# Editing a minibinder against glutaredoxin

The target was glutaredoxin from a Myxococcales bacterium.

Target sequence: MSDAVETLAALFFETGKAHHEAFIATDGADPDWPIWYAAHVHAPIAKLLEGDHTRTELVVAFVDAAAEHEARAPDEPWAEFYAKYFCERYVCEPDESLALYYTPTCPFCIRVLRVIEQLGIDVELRNVWADDQYRAELVEARGRATVPVLRCTSRERDRWMPESADIIRYLGERFETASNSAEKTVS

Starting binder: GSKYSKEEKIALVMRIMEKIEEAGLSLEDPEAWVRILEDNPEEKEAIIEYFREHGEFYGYDDILEELES

Here is the predicted structure of the unmutated complex.
């Protein structure tokens, strides 16, 4: 589970507890719960999601997440399901783990490694010259051992992104925008 | 052999990639490499040798073919 999913799940779990306390007289029952949830999380969720989101947008997101949970995975804990739902839609930091298949002397790989360092992001480095298994995985997935390739792995997806230019664009769009948003706060 | 060491070839490829991007061109466009290396035959030769020697750059065969043409 990614850091973003875990953080959102913790927020949603806390929200559920707070909501039940607020509605103790009805044992937590509240037909308008998405409105209450949206109002409750609006401030703390702002630094976890990309962009600005109105309370109305959050209400819609909670309604849609609830419908999707009921339809697809009703036995899954709701806070974790909603967290994944929100991450897929509103966070450039999905529950994916990132691994770079590379060689240390490839100029295209070196460019990607520099971007990873500049962005300060957590990417597992898989040197295909150091471990034949990495080379074999790349051949099985891609049909050839061409590097660099960024592997994006989550519970439901296993994506392979070739081409250094595409990898750099993806990492920049995903992580540089989030960093710039964090810099808006003045102290 | 080339007049460039392996490390010098790597640095050269990276510098040319930077020049291609600075010119607003695509690294995936073989014509971009030809244009940037047009006036630098020693550098062109070194890059051709590097791409031939290092199979890990497979996927840029079109670039190598265009440079050799």
């Amino acid at each position: 589970m990614s850091d973003a999913v875990e953080t959102l799940a913790a927020l949603f779990f806390e929200t559920g507890k707070a909501h039940h306390e607020a509605f103790i007289a009805t044992d937590g029952a509240d037909p308008d719960w998405p409105i209450w949830y949206a109002a409750h999380v609006h401030a703390p969720i702002a630094k976890l999601l990309e962009g600005d989101h109105t309370r109305t947008e959050l209400v819609v997101a909670f309604v849609d997440a609830a419908a999707e949970h009921e339809a697809r995975a009703p036995d899954e804990p709701w806070a974790e399901f909603y967290a994944k739902y929100f991450c897929e839609r509103y966070v450039c930091e999905p529950d994916e783990s990132l691994a770079l298949y590379y060689t240390p002397t490839c100029p295209f790989c070196i460019r990607v490694l520099r971007v990873i360092e500049q962005l300060g992001i957590d990417v597992e480095l898989r040197n295909v010259w150091a471990d034949d298994q990495y080379r074999a995985e790349l051949v099985e997935a891609r049909g050839r051992a061409t590097v660099p390739v960024l592997r994006c792995t989550s519970r439901e997806r296993d994506r392979w992104m070739p081409e250094s230019a595409d990898i750099i664009r993806y990492l920049g769009e995903r992580f540089e925008t989030a960093s710039n948003s964090a810099e808006k706060t003045v102290s | 052999g080339s007049k460039y060491s392996k490390e010098e070839k790597i640095a050269l490829v990276m510098r040319i990639m930077e020049k291609i991007e600075e010119a607003g061109l695509s690294l995936e466009d073989p014509e971009a490499w030809v244009r940037i290396l047009e006036d630098n035959p020693e550098e062109k030769e070194a890059i051709i040798e590097y791409f031939r020697e290092h199979g890990e750059f497979y996927g840029y065969d079109d670039i190598l073919e265009e440079l050799e043409s």

All structures here were predicted, and every verdict on binding was computed from those models rather than measured.

## Around the target's R111 and E163

The first trial was E18I+E21R+E28R+E56R. In the starting binder, which served as the reference, E21 formed a salt bridge with target R111, E28 sat near the like-charged target E163, and E18 and E56 grazed target R114 and T146, respectively. The variant ranked worse and had no reliable pose. Placing an arginine opposite R111 may have outweighed any relief near E163, but the four edits could not be separated.

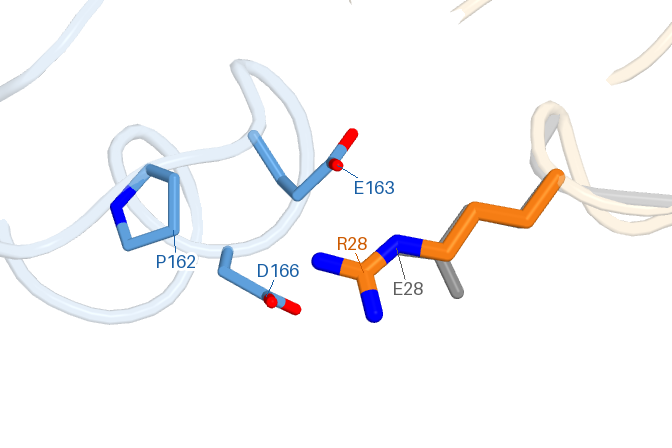
E28R near target P162, E163 and D166, with the variant laid onto the earlier pose, the old side chain gray, the new one orange and target residues blue. Each close-up shows one of several predicted models, with close polar atoms joined by dashes; the text counts only contacts that most of the models share.

E21R+E56D changed the partner of target R111 again and shortened the glutamate that brushed target T146. Predicted affinity decreased, and the binder could not be placed with confidence. Since E56D kept its charge, the reversal at position 21 seemed the likelier cause, although it was not tested alone.

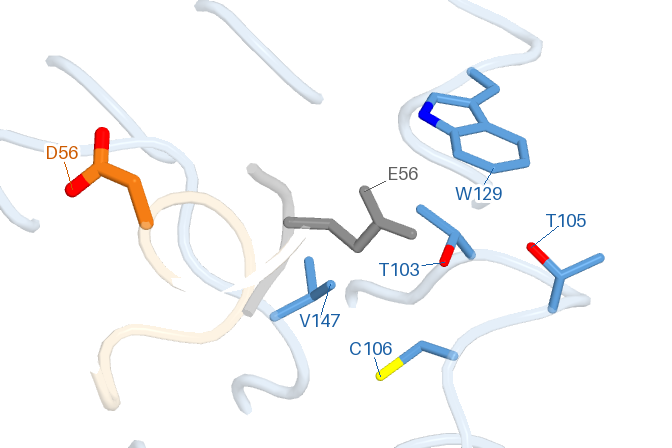
E56D, with the variant laid onto the earlier pose, near target T103, T105, C106, W129 and V147.

Next came F57H+Y60K. F57, in the binder's helix 3, had no steady contact, while Y60, in helix 4, lay against target F108. The pair was predicted to stabilize the complex and became the reference. K60 still touched F108 and added a salt bridge with target E163, as suits a hydrocarbon stem with a charged tip. The backbone of H57 hydrogen-bonded to that of target V147, and binder Y58 settled against F108, though binder M14 lost touch with target R111. Either edit could have supplied the gain.

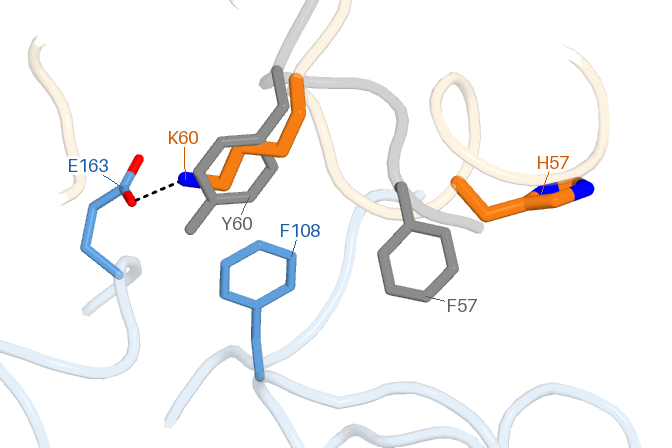
F57H+Y60K with target F108 and E163, the old binder laid onto the new pose.

## Helix 1 and the target's T105 to R111 stretch

M17A trimmed a helix 1 methionine that lay across target P107, F108 and R111. Predicted affinity was lower than for the reference. The alanine only just reached R111, so a methyl group was probably too small to cover the proline and phenylalanine rings.

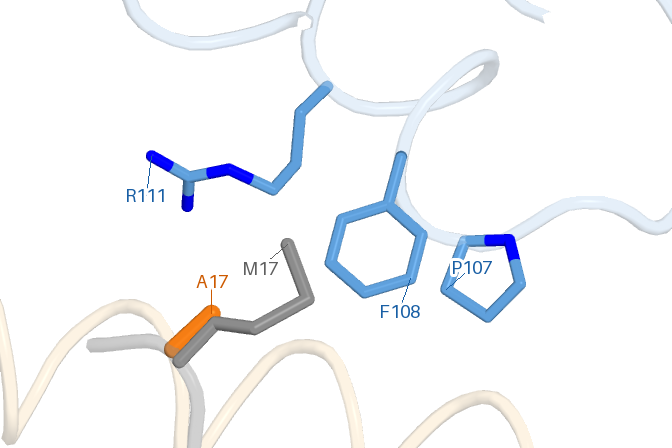
M17A beside target P107, F108 and R111.

One helical turn away, M14K replaced a side chain resting on target P107 and I110. This edit was predicted to destabilize the complex severely, and no dependable pose emerged. Lysine has a reach similar to methionine's, so the likely problem was the cost of burying a charge against a nonpolar patch.

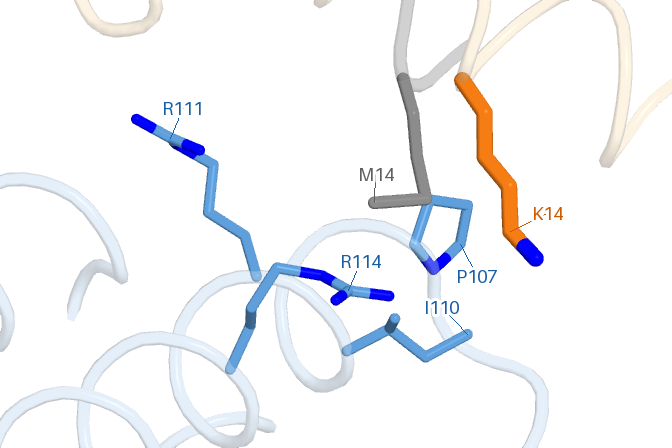
M14K beside target P107, I110, R111 and R114.

In K6R+E21K, the old lysine skimmed target T105 and the old glutamate paired with target R111. The variant ranked far worse, with a pose too uncertain to read. K6R preserved its charge, so suspicion again fell on a positive residue facing R111, though a cost from R6 could not be excluded.

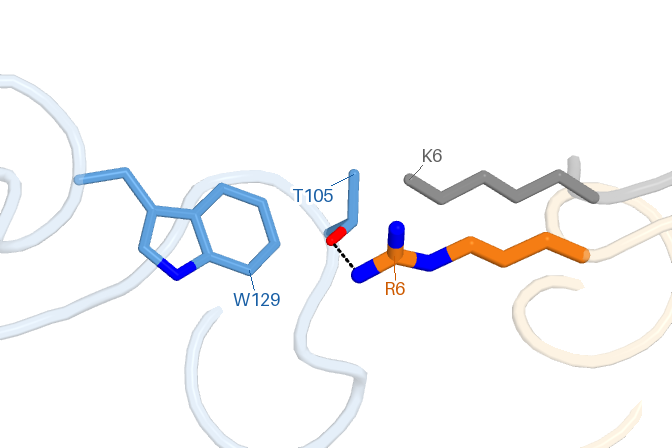
K6R near target T105 and W129.

M14L+D61E altered the methionine on target P107 and I110, together with a helix 4 aspartate that had no lasting partner. Predicted affinity increased, and both edits were carried forward. L14 kept the methionine's contacts and added target R111, while E61 formed a salt bridge with target R144. Binder E56 also gained a backbone hydrogen bond to R144, and binder I10 slipped off P107. Leucine plausibly suited the nonpolar patch, and glutamate's extra methylene may have brought its charge within reach of R144, but their shares remained unknown.

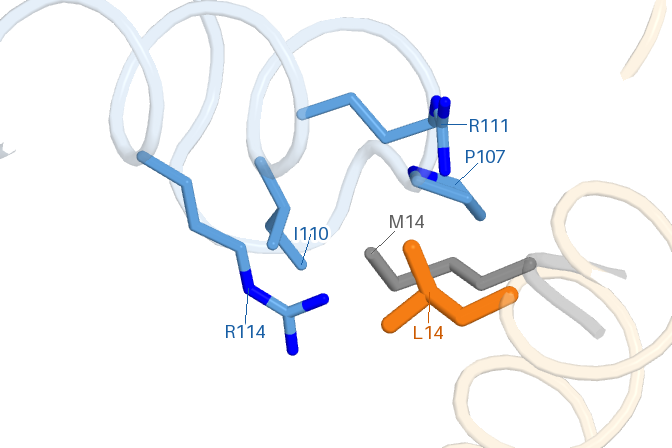
M14L among target P107, I110, R111 and R114.

K6F then exchanged the lysine at the edge of target T105 for an aromatic ring. It ranked better and became the reference. F6 packed against T105, suggesting that a broad nonpolar face matched the threonine's methyl group better than a flexible, charged chain did.

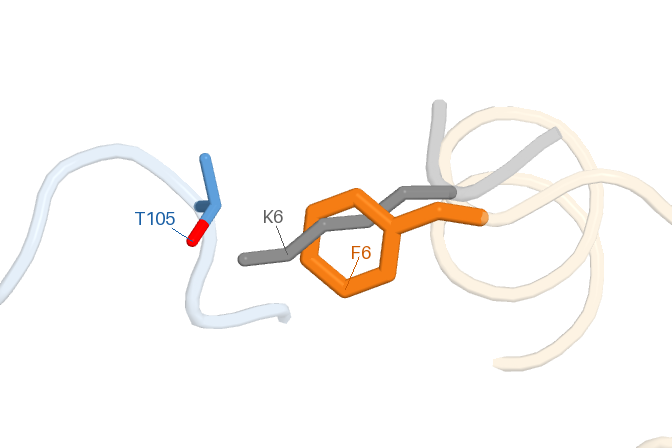
K6F next to target T105.

## The binder's loop and N-terminal end

F6Q+E21R+E28F+Y50F spanned the interface. Binder F6 touched target T105, E21 paired with target R111, the loop residue E28 lay on target A165 near E163, and Y50 rested on target P107. Predicted affinity decreased sharply, leaving no trustworthy pose. Giving up the ring at position 6 and reversing the charge at 21 were both plausible costs, and they obscured whatever the two new phenylalanines did.

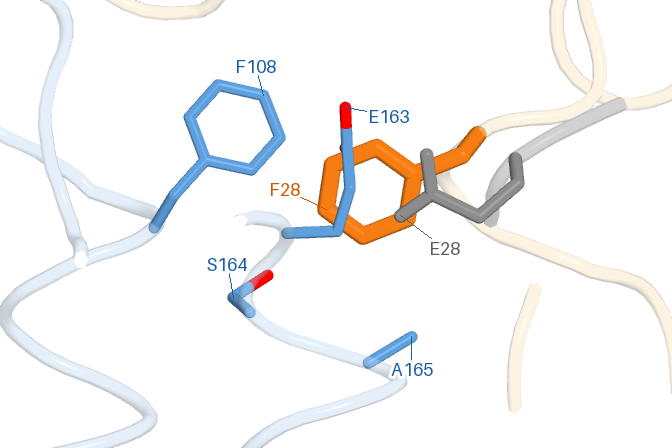
E28F, with the variant laid onto the earlier pose, near target F108, E163, S164 and A165.

E7K reversed the charge of a helix 1 residue that made no consistent contact with the target. Predicted affinity was essentially unchanged, and the reference kept E7. The lysine found no partner either, so charge probably mattered little at this spot.

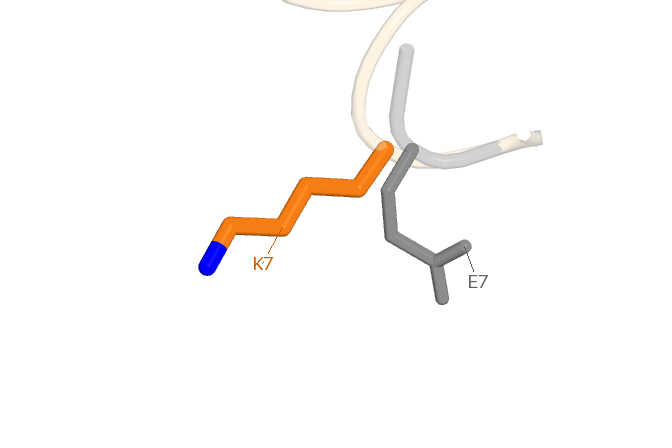
E7K, with no target residue close enough to be drawn.

G1S+V13I combined an edit at the binder's N-terminus, which did not engage the target, with one at a helix 1 valine touching target P107. Together they were predicted to stabilize the complex, and both were kept. S1 remained unengaged, and I13 sat on the same proline. Its extra carbon may have filled the space more snugly, but the contacts showed no difference and neither edit was tried alone.

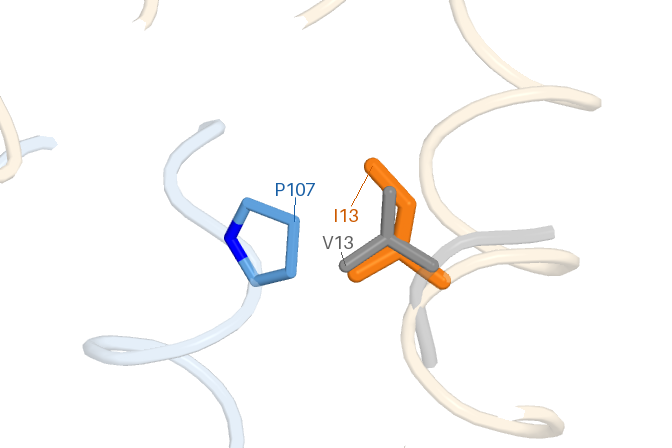
V13I next to target P107.

## Helix 3 and the target's W129, P107 and F108

The next trial was L27V+E38K+Y50H+H54F. In the binder's loop, L27 made glancing contact with target R111. In helix 3, Y50 lay on target P107 and hydrogen-bonded to the backbone of target T105. Neither E38, in helix 2, nor H54, in helix 3, had a regular partner. Predicted affinity was higher, and all four edits entered the reference.

V27 now packed against R111 and F54 against target W129, while K38 and H50 made no steady contact. Binder H57 gained a hydrogen bond to target T103 and packing on target V147, and binder E28 closed onto target A165. In exchange, binder I10, L14 and Y58 lost their respective contacts with target T105, R111 and V147. The new aromatic pairing and closer seating of H57 may have more than repaid the loss of Y50, although no single edit could be credited.

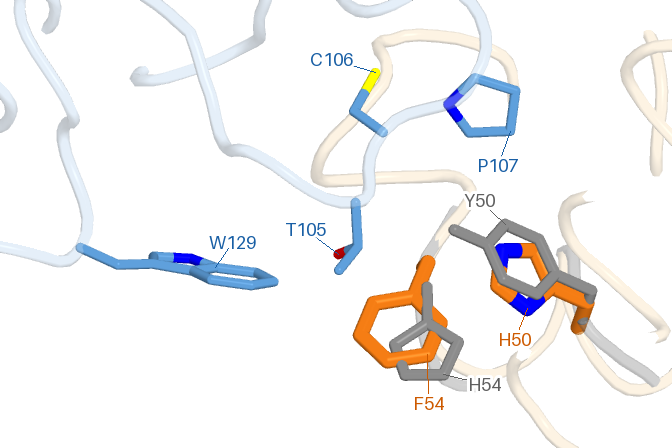
Y50H+H54F with target T105, C106, P107 and W129.

L14P+E21D changed the leucine on target P107 and I110 and shortened the acid paired with target R111. Against the reference, it ranked far worse. D21 preserved the salt bridge, but P14 left the nonpolar patch and merely brushed target R114. Binder I10 shifted from P107 to target T105, and binder H57 came off target W129. Proline was the likelier culprit, since it has little reach and lacks the backbone NH that helix 1 would need there.

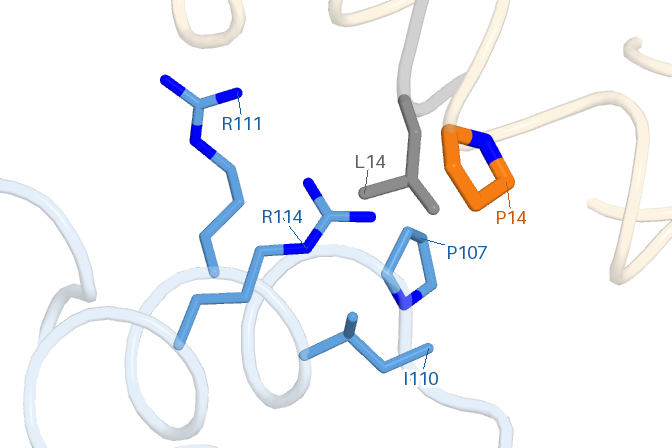
L14P near target P107, I110, R111 and R114.

F51V+K60R edited two binder residues that touched target F108, with K60 also bridging to target E163. Predicted affinity decreased. V51 no longer made steady contact, and R60 stayed on F108 but lost the salt bridge, while binder L14 regained target R111. Valine was probably too short to stand in for the ring, and arginine's broader tip may have fitted poorly beside E163. Either loss could have accounted for the result.

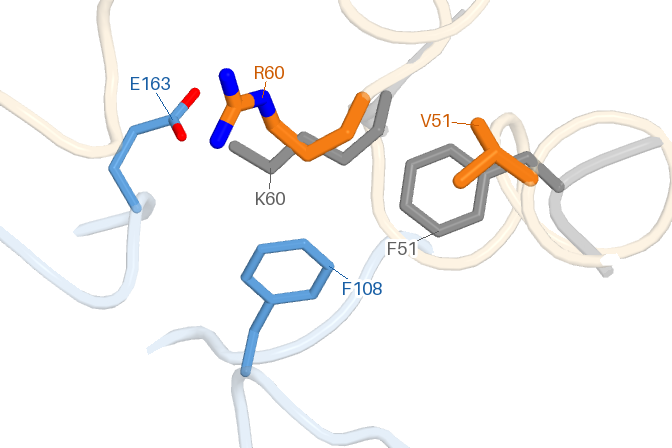
F51V+K60R with target F108 and E163.

F6L+L14P+M17L+E28D involved the helix 1 side chains covering target T105, P107, F108, I110 and R111, plus the loop glutamate that lay on target A165 and hydrogen-bonded to its backbone. The combination was predicted to destabilize the complex greatly. L6 lost T105, P14 kept only P107, and L17 held F108 and R111 but not P107. D28 gave up A165 and sat near two target acids, E163 and D166. Thinner packing, a strained helix and charge repulsion may all have contributed.

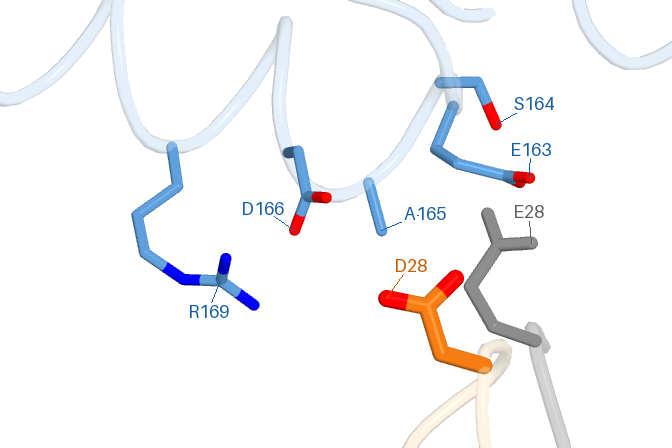
E28D near target E163, S164, A165, D166 and R169.

## The interface as a whole

The best design carried G1S+K6F+V13I+M14L+L27V+E38K+Y50H+H54F+F57H+Y60K+D61E. It ranked far better than the start, and its interface was predicted with confidence.

Final binder: SSKYSFEEKIALILRIMEKIEEAGLSVEDPEAWVRILKDNPEEKEAIIEHFREFGEHYGKEDILEELES

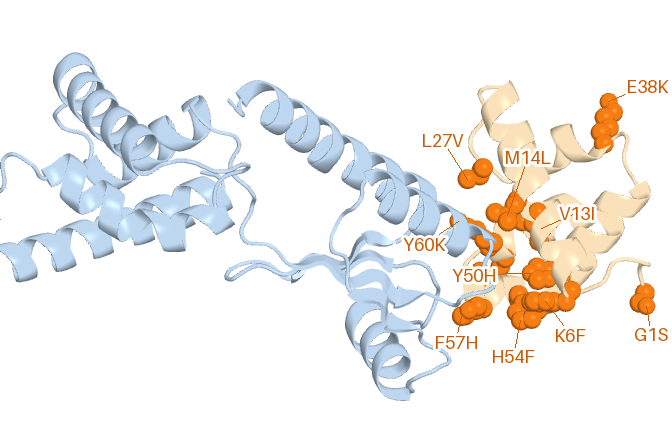
The whole final complex, with the target pale blue, the binder pale orange and side chains that differ from the start shown as orange spheres.

The predictions favored a binder that covered target P107, F108 and I110 with sizeable nonpolar side chains. Helix 1 supplied I10, I13, L14 and M17, while the binder's aromatic W33, F51 and Y58 gathered around F108. Single edits gave the clearest evidence, supporting bulk at binder position 17, a nonpolar residue over lysine at 14, and phenylalanine at 6 against target T105. Support for binder F54 on target W129, H57 on target T103 and V147, and V27 on target R111 came only from combined edits.

Around that core, the models favored complementary charges: acids at binder positions 21 and 61 facing target R111 and R144, and lysine at 60 facing target E163. Binder E28 remained despite the nearby E163, perhaps because it held target A165. The things to avoid were a positive charge at binder position 21, lysine or proline at 14, and smaller side chains at 17 or 51. Every variant with one of these had lower predicted affinity, though most carried other edits too.